# Shaping an antibody against a Hymenobacter DUF3630 protein

The starting design is an antibody Fv modelled on a DUF3630 family protein from Hymenobacter. Both the complexes and the binding outcomes described here are computed, not measured. Residues are numbered sequentially along each chain.

Target: MQIDFIEPWAAVGGEQASIEEELRRELSSDNALYGINLRALGRRVDCDDVLFETLSENVNFRLALVHLTWSGMAELRLWPSTKLFANTEEFVTQMLMDAQGYNS

Starting design: VH: EVQLVESGGGLVKPGGSLRLSCAASGFTFRRHEMHWVRQAPGKGLEWVSSISSYSDYIYYADSVKGRFTISRDNSGNSLFLQMNSLRVEDTAVYYCARRPPNFPPGPNPDPEDNWGQGTLVTVSS VL: QSVLTQTPSASGTPGQRVTISCSGSRSDVIVHGVYWFQQFPGAAPQLLIYRNDERPSGVPARFSGSKSDTSASLAISGLRSEDEAHYYCAARVVDGDGEVFGGGTKVTVL

Predicted starting complex, target first:
Amino acid sequence: MQIDFIEPWAAVGGEQASIEEELRRELSSDNALYGINLRALGRRVDCDDVLFETLSENVNFRLALVHLTWSGMAELRLWPSTKLFANTEEFVTQMLMDAQGYNS
Amino acid sequence: EVQLVESGGGLVKPGGSLRLSCAASGFTFRRHEMHWVRQAPGKGLEWVSSISSYSDYIYYADSVKGRFTISRDNSGNSLFLQMNSLRVEDTAVYYCARRPPNFPPGPNPDPEDNWGQGTLVTVSS
Amino acid sequence: QSVLTQTPSASGTPGQRVTISCSGSRSDVIVHGVYWFQQFPGAAPQLLIYRNDERPSGVPARFSGSKSDTSASLAISGLRSEDEAHYYCAARVVDGDGEVFGGGTKVTVL
Repeated sequence: MQIDFIEPWAAVGGEQASIEEELRRELSSDNALYGINLRALGRRVDCDDVLFETLSENVNFRLALVHLTWSGMAELRLWPSTKLFANTEEFVTQMLMDAQGYNS
Repeated sequence: EVQLVESGGGLVKPGGSLRLSCAASGFTFRRHEMHWVRQAPGKGLEWVSSISSYSDYIYYADSVKGRFTISRDNSGNSLFLQMNSLRVEDTAVYYCARRPPNFPPGPNPDPEDNWGQGTLVTVSS
Repeated sequence: QSVLTQTPSASGTPGQRVTISCSGSRSDVIVHGVYWFQQFPGAAPQLLIYRNDERPSGVPARFSGSKSDTSASLAISGLRSEDEAHYYCAARVVDGDGEVFGGGTKVTVL
């Protein structure tokens, strides 16, 4: 899957593995993403938001936006914050809103 | 040159209110996460609050939740802290700070970490 | 609640090596790295080390950071009189976005 990211969103580069490992550390069994196979695609350059693609076929979403805390440990009270998208078009709507906020 | 200049500190009685301001220059203010950090006289640093570039993420230390409100005016390059129901333990120098994201890309020899000189808030009866 | 505990004071003569420790109430508080700040009297803190051992441009190489399983350390080699200051470690907190600072270490140059 290819997404044409626009600022403040950018494609992840060499940091992909570190981001994916951090997500695994932060997830507790209370989080909707727990146990789901995910790959980092993009990140915001102005905060700790990351976009993940699900690699699992038995889930009802294709993309997840996660606001990482970078605590390095399982979070409580359903952190990290997560927003789910059924498809690329739903994320593109979010990305355009972020671009508008970033540039106004 | 990055500059952050705090104002609005002063003497106030317990239960009172103050509004702090921070004027930013030397960088594109609207694109950066901003923080308030305080330091009680003779004590260490305590994080107070943060606000993302266009206010889509706002967080508070437990000690100030419900009493303090962070906000920003990106067109005016200004950060604010509204402090209500002030207590003696809120007495501190309040710093405005630009802080980088927690995981910036790659090694970064020039992290975007800048602090103002602070403004003193004294809460005393 | 997350707490960072620092060595409260350290001292040395010019040219000596001084080491400051910072440990979490839980060992995992420092997983991704500890930031170190230098603060001179009457001034704002300045970033000295980020993510345990990375130095911003302009920070002398005699300042170095390291981490073990349960603690982080700042070392000042070749101690100079201008290094007399307070030094703070900082790390992310559990349960959301936020940061905790250690109580600070006063470094005295004898």

Heavy-chain CDR-H1 and CDR-H2 meet the target's helix around Tyr102 and the surface formed by Arg44, Asp46 and Asp49. CDR-H3 reaches target Asp48 and Trp70, while the light chain lies along the target loop from Trp70 to Leu76.

## 1. Heavy-chain R30H/R31I

Problem: In CDR-H1, Arg30 grazes target Tyr102, Asn103 and Ser104, while Arg31 rests on Tyr102 and hydrogen-bonds to Asn103. What follows from R30H/R31I?

Solution: Predicted affinity decreases sharply, and the starting design remains the running best. No reliable pose emerges, so new contacts cannot be described. Losing both positive charges may be costly against this acidic target.

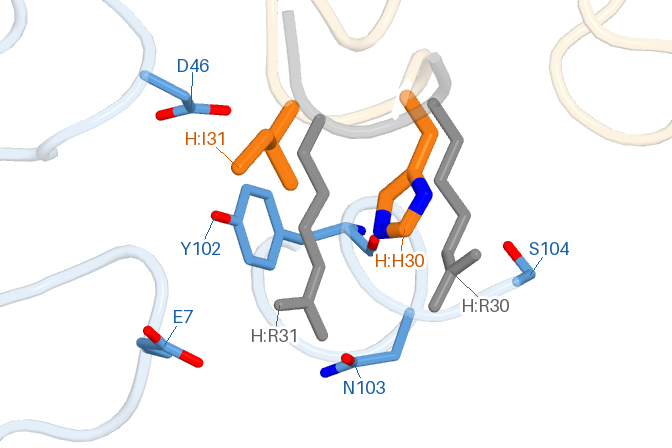
Heavy-chain R30H/R31I laid onto the earlier pose near target Glu7, Tyr102 and Asn103, with old side chains gray, new ones orange and target residues blue. The close-ups each come from a single predicted structure, whose polar contacts are dashed; the text follows the consensus of the predictions, so the two can differ.

## 2. Heavy-chain Y57R and light-chain D95Y

Problem: Heavy-chain Tyr57 lies against target Cys47, Asp49 and His67, hydrogen-bonding to Asp49. Light-chain Asp95 hydrogen-bonds to target Glu75 and Leu76 but sits near Glu75's negative charge. Do arginine and tyrosine suit these sites?

Solution: The design underperforms in silico and is dropped. Arg57 forms a salt bridge with target Asp49 and a hydrogen bond to His67, while Tyr95 keeps only the packing on Leu76. The pose shifts, and heavy-chain Asp56 loses its salt bridge to target Arg44. The new charge pair apparently cannot repay these losses.

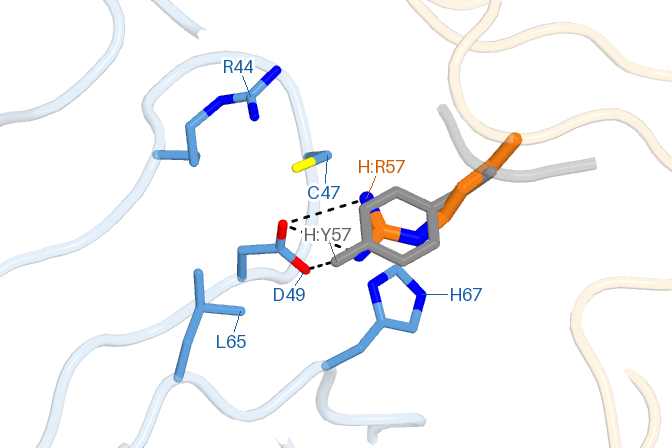
Heavy-chain Y57R beside target Cys47, Asp49 and His67.

## 3. Heavy-chain N102R and light-chain V94P

Problem: Heavy-chain Asn102 in CDR-H3 hydrogen-bonds to target Asp48 and touches Trp70. Light-chain Val94 in CDR-L3 rests on target Met73. How do arginine and proline compare?

Solution: The pair is predicted to boost binding greatly and becomes the running best. Arg102 keeps the backbone hydrogen bond to target Asp48, adds a salt bridge to it and reaches the backbone of Thr69. Pro94 still contacts Met73, and heavy-chain Phe103 gains a backbone bond to Asp48. A long, positive side chain plausibly suits this acidic spot, though proline may also help by stiffening its loop.

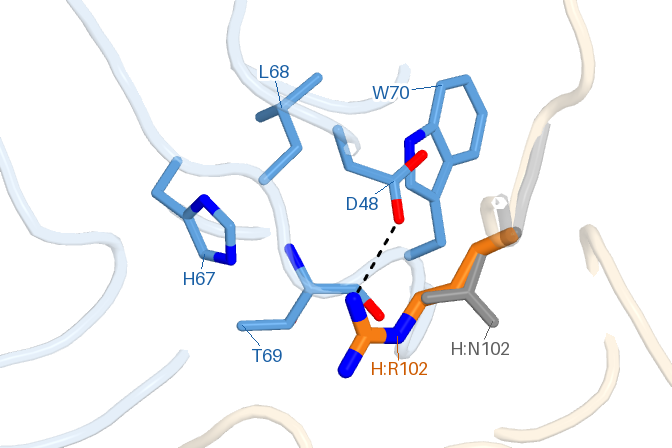
Heavy-chain N102R beside target Asp48, Thr69 and Trp70.

## 4. Light-chain G33N

Problem: Gly33 in CDR-L1 has no lasting contact with the target. What does an asparagine side chain do here?

Solution: Predicted affinity increases, and G33N joins the running best. Asn33 settles against target Trp70, probably covering ring surface that glycine cannot reach. Elsewhere, heavy-chain Arg30 picks up contact with target Asn103.

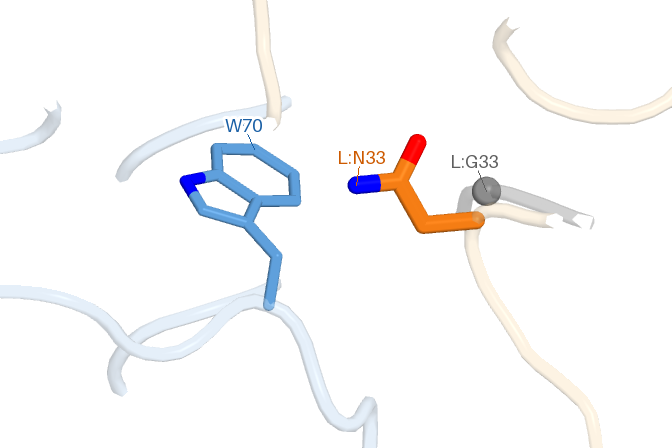
Light-chain G33N beside target Trp70.

## 5. Heavy-chain D56P/P105R

Problem: Asp56 in CDR-H2 forms a salt bridge with target Arg44, though it lies near the like charges of Asp49 and Asp98. Pro105 in CDR-H3 leans on target Arg43 and Val45. What does D56P/P105R bring?

Solution: The substitutions are predicted to weaken binding severely and are discarded. The model finds no dependable pose. Proline cannot form the salt bridge, and the new arginine could be repelled by target Arg43; either might be responsible.

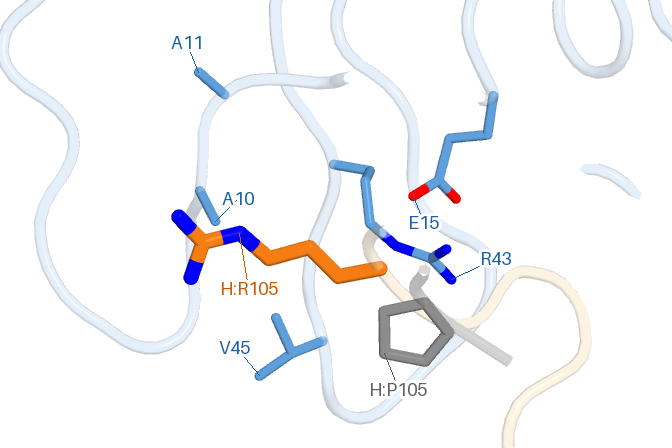
Heavy-chain P105R laid onto the earlier pose near target Glu15, Arg43 and Val45.

## 6. Heavy-chain F103G and light-chain H32S

Problem: Heavy-chain Phe103 contacts target Glu15, Ser18 and Trp70, with backbone hydrogen bonds to Arg43 and Asp48. Light-chain His32 hydrogen-bonds to target Glu22 and Arg25 and touches Ser71 and Gly72. What happens when both shrink?

Solution: This design outperforms the running best in silico and replaces it. Gly103 keeps the backbone bond to target Asp48, while Ser32 only brushes the target. Heavy-chain Pro104 takes over the contacts with Glu15 and Trp70 and the bond to Arg43, as heavy-chain Pro105 loses its packing. Removing the phenyl ring may let CDR-H3 seat more comfortably, but the effect of H32S cannot be separated.

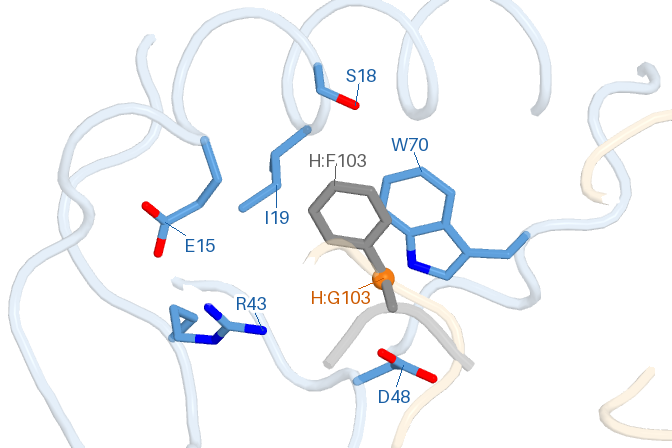
Heavy-chain F103G among target Glu15, Ser18, Arg43, Asp48 and Trp70.

## 7. Heavy-chain S53T/G103H

Problem: Ser53 in CDR-H2 touches and hydrogen-bonds to target Asp46, and Gly103 binds target Asp48 through its backbone. How do larger side chains fare?

Solution: They are predicted to diminish binding, so the running best stands. Thr53 reproduces serine's contacts. His103 hydrogen-bonds to target Glu15, Arg43 and Asp48 and touches Trp70, but heavy-chain Pro104 loses its hold. This resembles the phenylalanine arrangement, suggesting that a ring at 103 displaces its neighbor, although threonine may contribute to the loss.

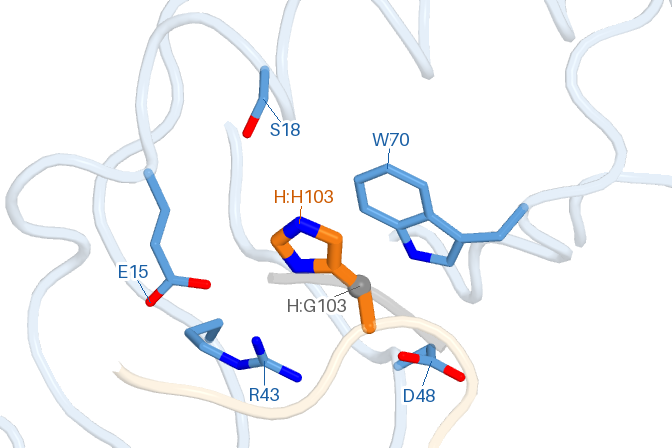
Heavy-chain G103H among target Glu15, Arg43, Asp48 and Trp70.

## 8. Heavy-chain G106P and light-chain D95G

Problem: Heavy-chain Gly106 skims target Glu15 and Arg43. Light-chain Asp95 hydrogen-bonds to target Glu75 and Leu76 and rests on the latter. Do proline and glycine change the picture?

Solution: Predicted affinity is essentially unchanged, and neither substitution is kept. Pro106 stays peripheral. Gly95 retains the backbone bond to target Glu75 but gives up Leu76, a loss perhaps balanced by relief from Glu75's repulsion.

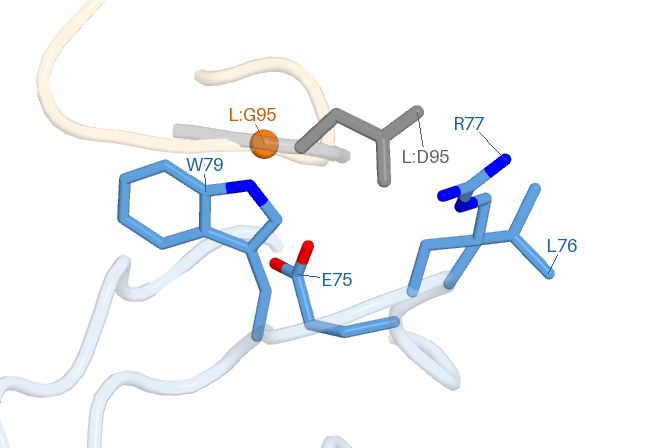
Light-chain D95G beside target Glu75 and Leu76.

## 9. Heavy-chain P104I and light-chain R92P

Problem: Heavy-chain Pro104 sits against target Glu15 and Trp70, its backbone bonded to Arg43. Light-chain Arg92 touches target Trp70 and Ser71. What is the effect of isoleucine and proline?

Solution: The design performs about equally in silico, leaving the running best in place. Ile104 preserves proline's contacts, and Pro92 still meets target Trp70. Both sites seem to need nonpolar contact more than one particular side chain.

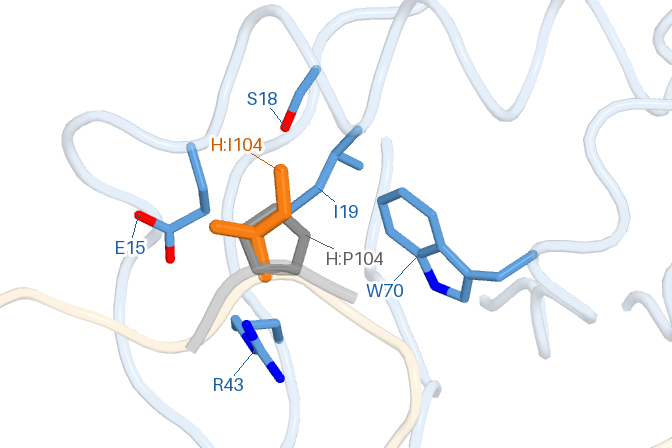
Heavy-chain P104I near target Glu15, Arg43 and Trp70.

## 10. Heavy-chain R102N and light-chain D95G

Problem: In the running best, heavy-chain Arg102 lies on target Trp70 and binds Asp48 through its backbone, while light-chain Asp95 engages target Glu75 and Leu76. What if asparagine returns at 102 alongside glycine at 95?

Solution: Predicted affinity decreases, and the design is set aside. Asn102 still contacts target Asp48 and Trp70, but the backbone bonds from heavy-chain positions 102 and 103 to Asp48 vanish, as does Pro101's packing. Gly95 again holds only target Glu75. Since D95G was tolerated in design 8, with a different partner, losing arginine is the likelier cause.

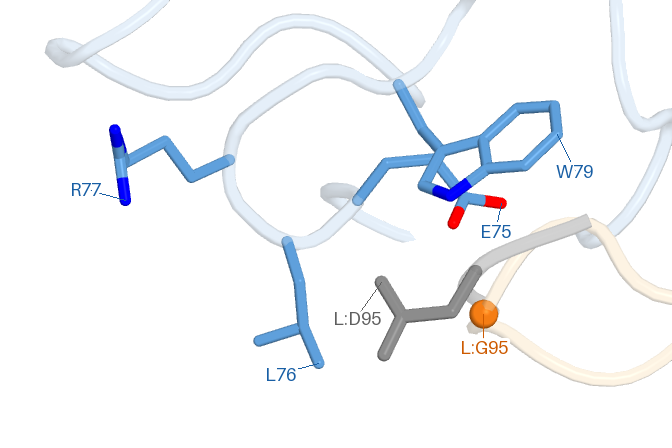
Light-chain D95G near target Glu75, Leu76 and Trp79.

## 11. Heavy-chain Y54L

Problem: Tyr54 in CDR-H2 nestles among target Arg44, Asp98, Gly101 and Tyr102, hydrogen-bonding to Arg44 and Asp98. How does leucine compare?

Solution: Predicted binding holds roughly level, and tyrosine stays. Leu54 touches the same residues without the hydrogen bonds, which suggests that filling this site matters more than the hydroxyl does.

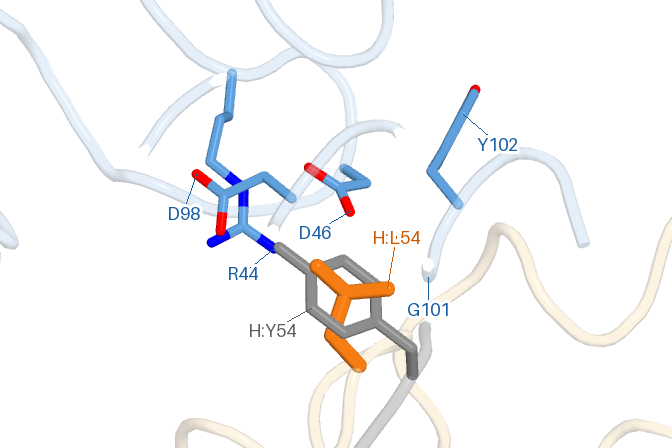
Heavy-chain Y54L among target Arg44, Asp98, Gly101 and Tyr102.

## 12. Heavy-chain P101S/P105V

Problem: In CDR-H3, Pro101 rests on target Asp46 and Cys47, whereas Pro105 has only a glancing contact with target Arg43. What comes of replacing both?

Solution: The pair is predicted to weaken binding and is not retained. Ser101 makes no stable contact, and Val105 remains marginal. Heavy-chain residues 102 to 104 lose their backbone bonds to target Asp48 and Arg43. Proline restricts backbone motion, so one or both prolines probably hold the loop in register.

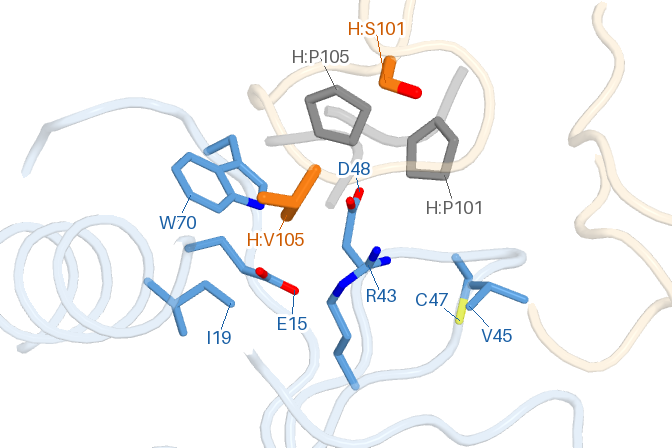
Heavy-chain P101S/P105V near target Arg43, Cys47 and Asp48.

## 13. Light-chain D97N

Problem: Asp97 in CDR-L3 hydrogen-bonds to target His67. Does swapping its acid for an amide matter?

Solution: Predicted affinity stays about the same, and the running best is unaltered. Asn97 trades the bond to target His67 for contact with Trp79, so the charge appears dispensable.

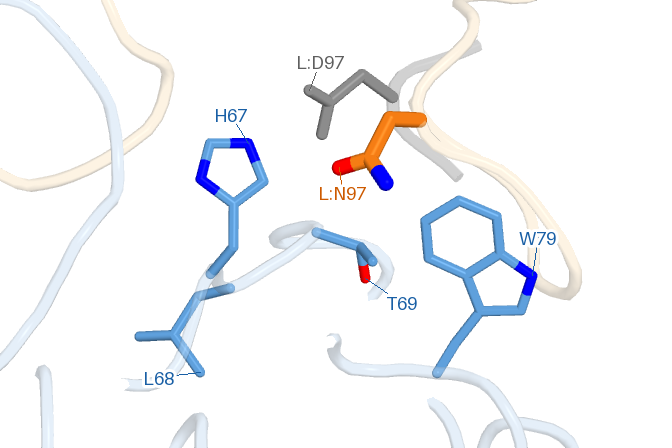
Light-chain D97N near target His67 and Trp79.

## 14. Heavy-chain R30E

Problem: Arg30 in CDR-H1 makes only light contact with target Tyr102 and Asn103. What does reversing its charge do?

Solution: The design underperforms by a wide margin in silico and is rejected. Glu30 has no persistent target contact. Direct contacts do not explain so large a drop. Longer-range attraction to the acidic target might, which would also fit design 1, where this positive charge is likewise removed.

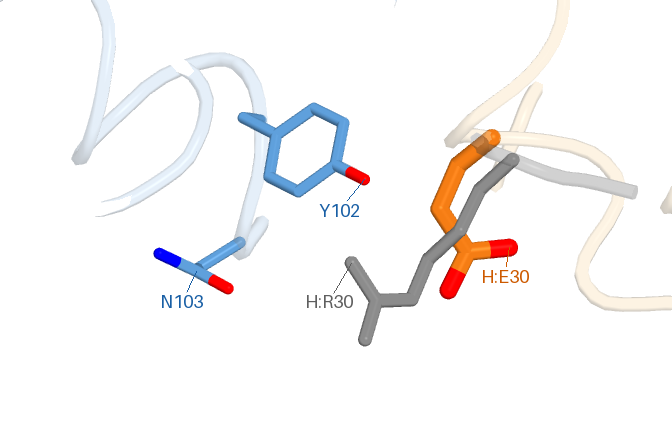
Heavy-chain R30E near target Tyr102 and Asn103.

## 15. Heavy-chain Y54W/Y57E

Problem: Tyr54 fills the site between target Arg44 and Tyr102, bonding to Arg44 and Asp98. Tyr57 covers target Cys47, Asp49 and His67, bonding to Asp49. How do tryptophan and glutamate fit?

Solution: They are predicted to diminish binding markedly and are not adopted. Trp54 keeps the packing and reaches target Pro8, but loses the hydrogen bonds. Glu57 bonds to target His67 while placing a negative charge beside Asp49. Repulsion is a plausible cause, and since arginine at 57 also appears in a poorer design, the lost ring may matter too. Tryptophan's bulk cannot be excluded.

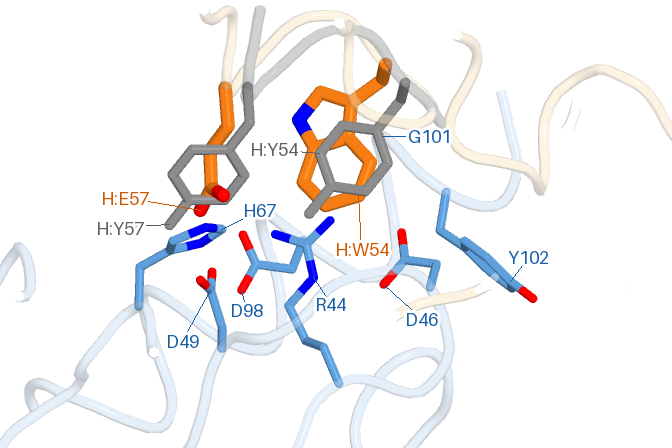
Heavy-chain Y54W/Y57E near target Arg44, Asp49, His67 and Tyr102.

## What the predictions favor

Design 6 is the overall best, carrying heavy-chain N102R/F103G and light-chain H32S/G33N/V94P. It far outperforms the starting design in silico, with a confidently modelled interface.

Final design: VH: EVQLVESGGGLVKPGGSLRLSCAASGFTFRRHEMHWVRQAPGKGLEWVSSISSYSDYIYYADSVKGRFTISRDNSGNSLFLQMNSLRVEDTAVYYCARRPPRGPPGPNPDPEDNWGQGTLVTVSS VL: QSVLTQTPSASGTPGQRVTISCSGSRSDVIVSNVYWFQQFPGAAPQLLIYRNDERPSGVPARFSGSKSDTSASLAISGLRSEDEAHYYCAARVPDGDGEVFGGGTKVTVL

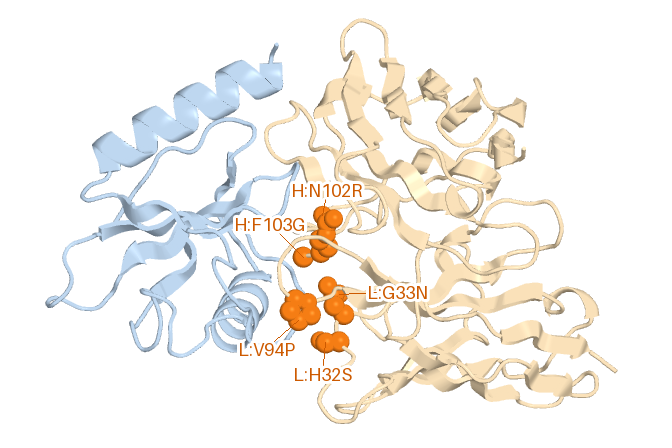
The final complex, with the target pale blue, the binder pale orange and side chains that differ from the start as orange spheres.

The predictions favor a CDR-H3 whose backbone bonds to target Asp48 and Arg43 while its side chains cover Trp70. That means heavy-chain proline at 101, arginine at 102, glycine at 103 and a nonpolar residue such as proline or isoleucine at 104. Most of this evidence comes from paired substitutions, so individual credit is tentative.

Nearby, the modelled interface favors heavy-chain arginines at 30 and 31, tyrosine or leucine at 54, aspartate at 56 facing target Arg44, and tyrosine at 57 over target Asp49. Light-chain Asn33 helps in silico, although its Trp70 contact does not persist in the final model. Light-chain Pro94 covers target Met73, while light-chain positions 92, 95 and 97 tolerate some change.

The predictions argue against an acid at heavy-chain 30 and, less conclusively, against a charged residue at 57, a ring at 103, or replacing the prolines that flank the CDR-H3 contact segment.